The starting design was an antibody Fv directed at polynucleotide kinase from Straboviridae.

Target sequence: MIDNVPIVCAFPGTGKSYATEQFLKYGIKVSDSDSSNFDKSEFPQNYIKHLKEMRYKQTLTFASSHKVVREALLKEKVPFYVVVPDISLKDEYLKRYKQRGSNESFIKLISDNFETWINEIIDDGNKGLYSVVVLKNKEDTIFSKLSKYYIF

Starting design: VH: QVQLQQSGPRLVRPSQTLSLTCAISGDSISKSGVWWSWIRQSPSRGLEWLGRTSLRMPGRNKYAVSVESRITVNPDTSRNQFTLQLNSVTPEDTALYYCARLQKVEGIDFGFEYWGQGTLVTVSS VL: QSALTQPASVSGSPGQSITISCTGTSSDVENLDEVHWYQQHPDKAPKVLLPEVSKRASGVSSRFSGSKSGNTASLTISGLQAEDQADYHCQSAIKGLPTVFGGGTKLTVL

Computed backbone of the complex, before any changes:
């Protein structure tokens, strides 16, 4: 039994939905907690409350890697780590977003900020604020990196 | 290509119910991070947000205070559309009515990127 | 009476820069963290310009920029062109309401 499961914050395209599907097949309680469904007028506090509830229910939770979420988790002392792609994978990740039919404005925004956002997260990890998992190969996903810790 | 196509009557008598439909193509009404809204526009009040619905948060409809006692926004998944019902209309409800989609992607709010063509509704005897 | 106040009109000549303000006017508008701006030409639906002050919608010219300070957000249009003549609306969330629009500003290009 996994009693102290940290929140898994994941950069877009790292495979949260796929990992959710796979872990559920193995009987793991899991939630893909999409912050886009949380009301802007009380964000991020409403989202952090939800993440805490999932942890209390011992649910493996995939969450947003957005800066305001990471800062709120640190302030609330909620355990988490962040999964990001290596910056060399930018073209592969842009291809994923296009193939999914992601919003054009989102694709432009993430293309313009890909390196900056990932490097900020890595820098936080180097300062010891939280652990960072870097996906180095295009085949790597949340599931491929985490499955051995939850499926035995 | 997401498109929002509006339909409904253009003339409604006072005290009746205004009903408008917004049909969605190129997108699913059930899409995550999407909020389906009705917005109206008049010379005296400008753009006025009326309310919204989301299928990812059932029972979480939100309405503007000015109309909340009279308004219902209903999704219809079988037809991929959503409706506005505004009860007990008066001439003050005369306006150009829009449906619109607000989208958040990975928690980032991109505003109302897609709008219907608009329906000018006159409330008059 | 919107919680967000805009000037009713502004004008400028081609090539000039103009700024349109959007100011919170009630205690429920203490912070304009995500202000969106919409351009609306006659007989057309509004078109989103800046989803928030640090980003720009697809297909929107770099001549449009946004900023904010306190409870006031600003839209700046540099290098004013005839096609910029339109109505401009700001939009934000306030406490308890996910969407509020400003009263709108008519921009005239002389």

Nothing was measured in a laboratory: all structures and outcomes were computed. Numbering is sequential along each chain; binder residues are marked VH or VL, and unmarked residues belong to the target.

The Fv sat across the target loop spanning D34 to E42 and a helical patch around F106 and L109. VH S32 and VH W35 hydrogen-bonded to the loop, while VH R52 paired with D39. From CDR-H3, VH E106 reached K16, VH D109 paired with K40, and VH V105, VH I108 and VH F110 covered the helical patch.

The first design combined VL S58G in CDR-L2 with VL G96H in CDR-L3. Once these were introduced, the predicted interaction weakened. The backbone of VL S58 had hydrogen-bonded to S105, and VL G96 had grazed S41. The variant could not be placed reliably, and neither mutation could be blamed alone. The start remained the running best.

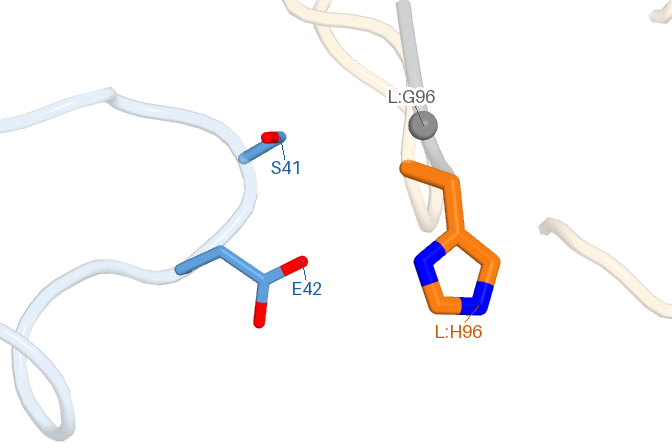
VL G96H beside target S41 and E42, with the old side chain gray, the new one orange and target residues blue. Each close-up shows one of several predicted models, with close polar atoms joined by dashes; the text counts only contacts that most of the models share.

With VL P98G in place, predicted binding was stronger than for the running best. This CDR-L3 proline had brushed D39, whereas glycine brushed S41, and nearby VL G96 gained a backbone hydrogen bond to E42. Removing the rigid ring may have let the loop settle against the target. The mutation was kept.

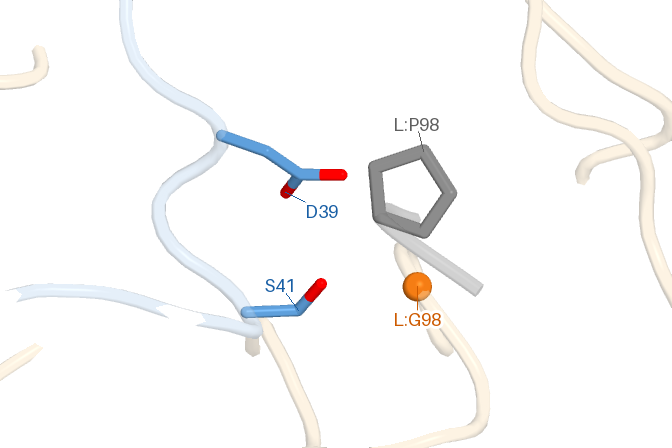
VL P98G with target D39 and S41.

Computed affinity following VH E113Q and VL K55I turned out higher. In CDR-H3, the glutamate's hydrogen bond to N103 faded to a light touch. In CDR-L2, isoleucine lay against L109 as lysine had, plausibly a better match for a hydrophobic partner. Hydrogen bonds also appeared from VL H36 to K40 and from the VL R56 backbone to S105. Both mutations were carried forward, their separate contributions unknown.

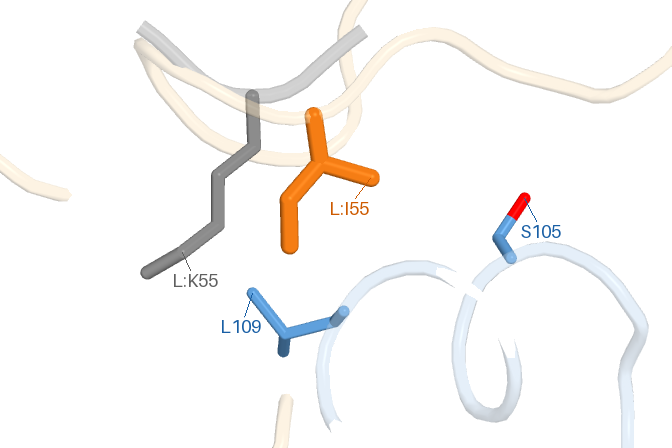
VL K55I with target S105 and L109.

When VH E106Y and VL S58N were made, binding was expected to be far poorer. The glutamate had rested against P12 and F106 and formed salt bridges with K16 and R100, while the serine only skimmed E104 and S105. No dependable placement emerged. Losing an acid between basic residues was a plausible cause, although the paired mutations left this unproven. Both were dropped.

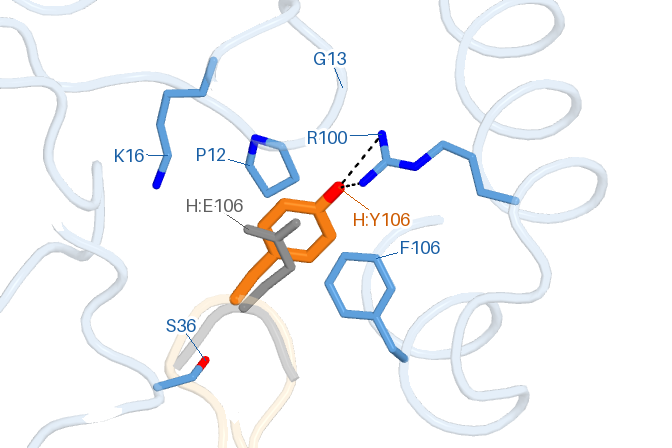
VH E106Y among target P12, K16, S36, R100 and F106.

Once VH D109Y was introduced, the modelled interaction weakened sharply. Aspartate had lain against K40 and formed a salt bridge with it; with tyrosine, the binder's position became uncertain. A bulky, neutral ring probably fitted this charged site badly, and the running best stood.

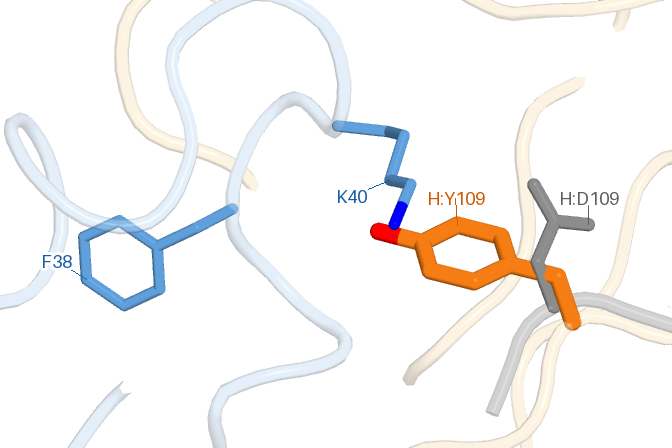
VH D109Y with target F38 and K40.

With VH W35Y in CDR-H1, predicted binding was weaker than for the running best. Tyrosine kept the hydrogen bond to the S36 backbone and added one to the F38 backbone, but lost tryptophan's packing across N37, F38 and D39. The bonds from VL H36 and VL R56 also disappeared. The broader ring seemed to matter more than extra hydrogen bonding, and tryptophan stayed.

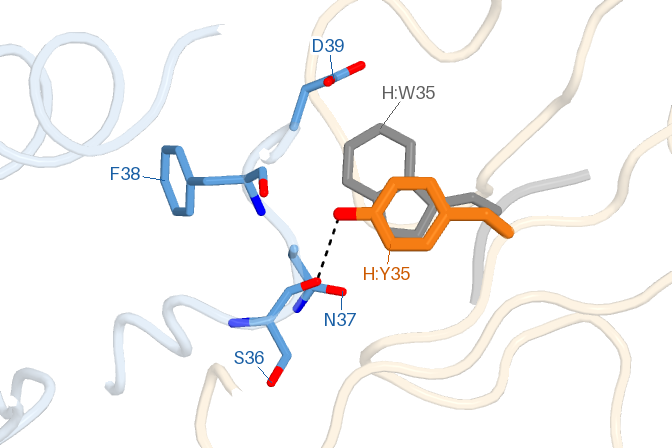
VH W35Y against target S36, N37, F38 and D39.

Computed affinity following VL K95Q turned out much lower. This CDR-L3 lysine had only grazed S41 and E42, and glutamine still grazed S41, but VL G96 lost its backbone bond to E42. The positive charge may have helped hold the loop near that acid, though such faint contacts did not explain the size of the drop. Lysine was retained.

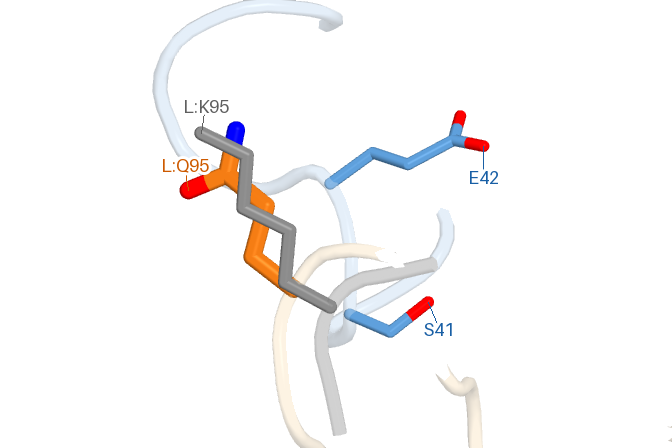
VL K95Q near target S41 and E42.

When VH K104I and VH F110Y were made together in CDR-H3, binding was expected to be much poorer. Lysine had leaned on S36 and hydrogen-bonded to the F38 backbone, while phenylalanine covered S105 and F106. The new complex was too uncertain to interpret. Either a branched hydrocarbon by the polar loop or a hydroxyl on the helical patch could have been responsible, and neither was kept.

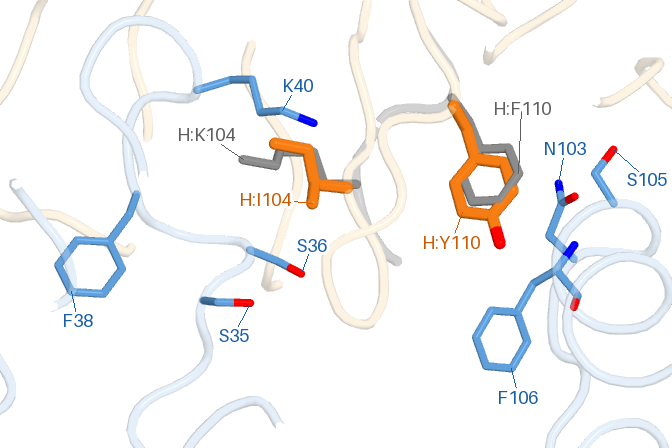
VH K104I and VH F110Y with target S36, F38, S105 and F106.

Once VH K104S was introduced, the predicted interaction persisted essentially unaltered. Serine gave up the F38 bond but hydrogen-bonded to S36. Elsewhere, VH K62 paired with D39, the VH G107 backbone bonded to K40 and VH F110 reached L109, while the VH D109 salt bridge and packing by VH M57 and VL E34 were lost. Gains and losses apparently balanced, suggesting that a small polar residue could serve here. The running best did not change.

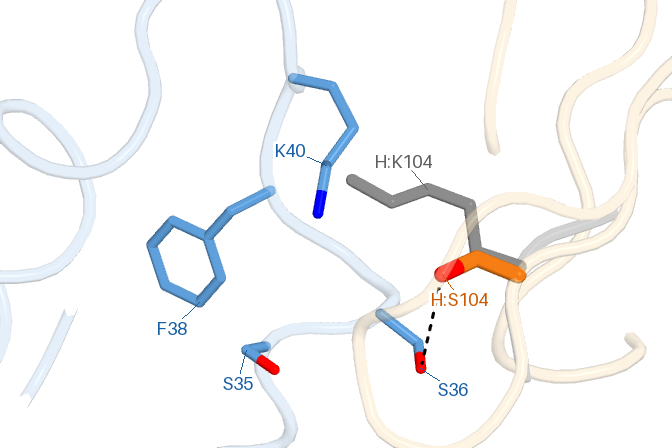
VH K104S with target S35, S36, F38 and K40.

With VH G107H in CDR-H3, modelled binding was weaker than for the running best. The backbone hydrogen bond moved from S36 to S35, and histidine nestled against S35, F43, H66 and V68. Although VH K62 and VH Q103 gained polar contacts, VH E106 lost its links to H66 and R100, and VL H36 released K40. The added bulk probably disturbed its neighbours, and glycine stayed.

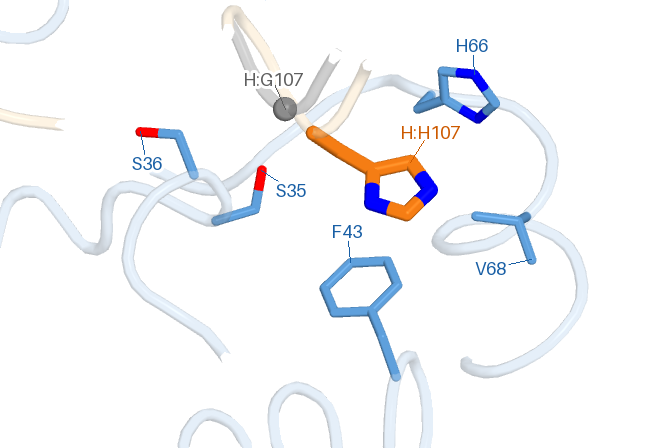
VH G107H among target S35, S36, F43, H66 and V68.

Predicted affinity following VH S32T and VH D109Y turned out far lower. The CDR-H1 serine had hydrogen-bonded to D34 and N37, and the aspartate had paired with K40. No reliable arrangement was found. Because VH D109Y alone had caused a large drop, the pair said little about threonine. It was discarded.

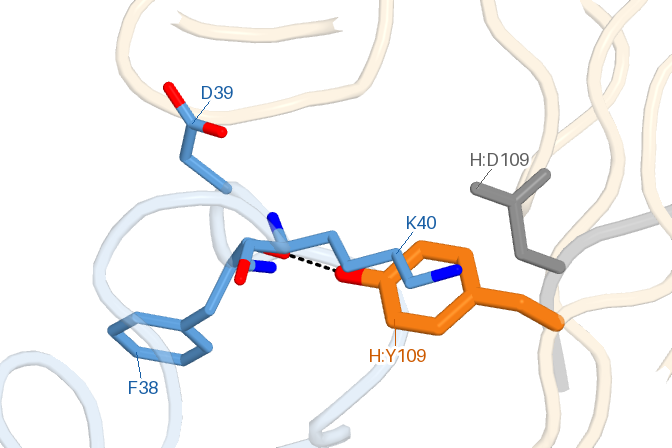
VH D109Y beside target F38, D39 and K40.

When VL E34G was made in CDR-L1, binding was expected to be better. Glycine kept the backbone hydrogen bond to K40 while giving up glutamate's packing and salt bridge, and VL H36 lost its bond too. However, VL E52 now paired with K40, and framework residue VH K62 engaged D39 and S41. Removing the side chain may have allowed a better arrangement of charges around the target loop. This became the running best.

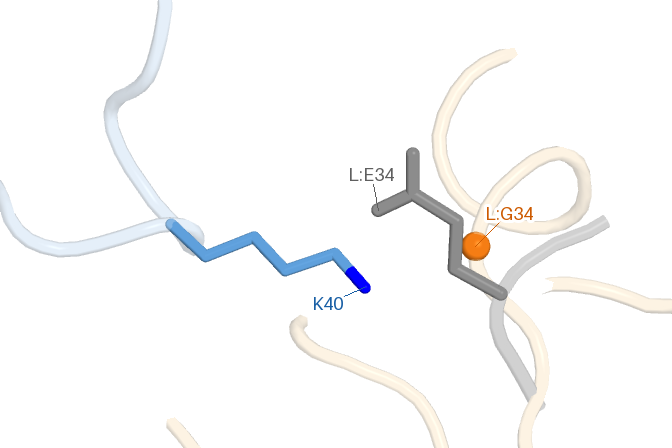
VL E34G with target K40.

Once VH R52G and VH V105I were introduced, the computed interaction remained about the same. The CDR-H2 arginine's salt bridge to D39 vanished, as did the bond from VH K62 to S41. In CDR-H3, isoleucine covered N103 as well as F106, which valine had already contacted. The effects may have cancelled or both been small. Neither mutation was adopted.

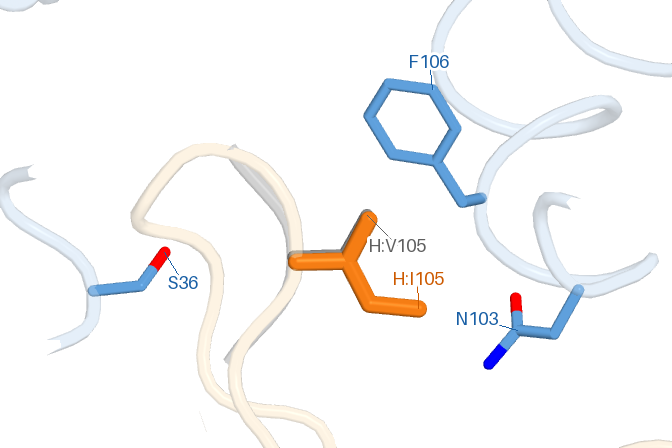
VH V105I with target S36, N103 and F106.

With VH M57A and VH Q113E in place, predicted binding was stronger than for the running best. Alanine in CDR-H2 grazed N37 as methionine had, while the restored glutamate lightly touched S105 in addition to N103. VH P58 newly rested against F38, perhaps because its smaller neighbour let it approach, but neither mutation was tested alone. Both were kept.

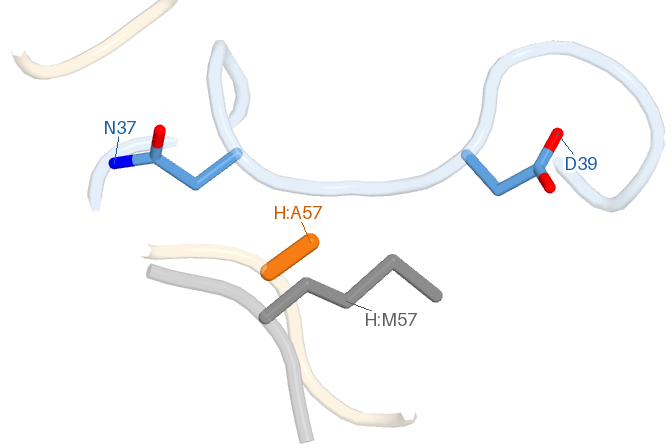
VH M57A near target N37 and D39.

That design was the best overall, predicted to bind far better than the start and with a confidently modelled interface. It carried VH M57A, VL E34G, VL K55I and VL P98G, with VH E113 back to its starting identity.

Final design: VH: QVQLQQSGPRLVRPSQTLSLTCAISGDSISKSGVWWSWIRQSPSRGLEWLGRTSLRAPGRNKYAVSVESRITVNPDTSRNQFTLQLNSVTPEDTALYYCARLQKVEGIDFGFEYWGQGTLVTVSS VL: QSALTQPASVSGSPGQSITISCTGTSSDVENLDGVHWYQQHPDKAPKVLLPEVSIRASGVSSRFSGSKSGNTASLTISGLQAEDQADYHCQSAIKGLGTVFGGGTKLTVL

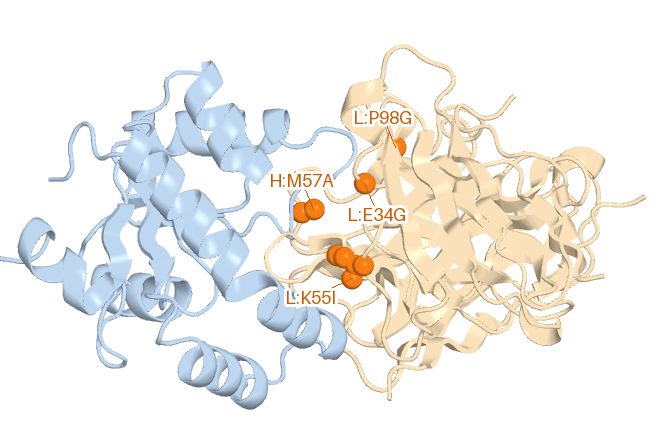
The final complex, with the target pale blue, the binder pale orange and side chains that differ from the start as orange spheres.

For this target, the predictions favored a binder that met the exposed loop with a broad aromatic ring at VH W35 and complementary charges: acids at VH D109 and VL E52 for K40, and lysines at VH K62 and VL K95 near its acidic end. They also favored an acid at VH E106 facing R100, and hydrophobic side chains at VH V105, VH I108, VH F110 and VL I55 over F106 and L109, although these preferences rested on contacts and paired mutations. Lysine or serine served at VH position 104, while glycine outranked the alternatives tried at VH 107, VL 34 and VL 98. The clearest changes to avoid were tyrosine at VH 109 and glutamine at VL 95, followed by a smaller ring at VH 35 and added bulk at VH 107.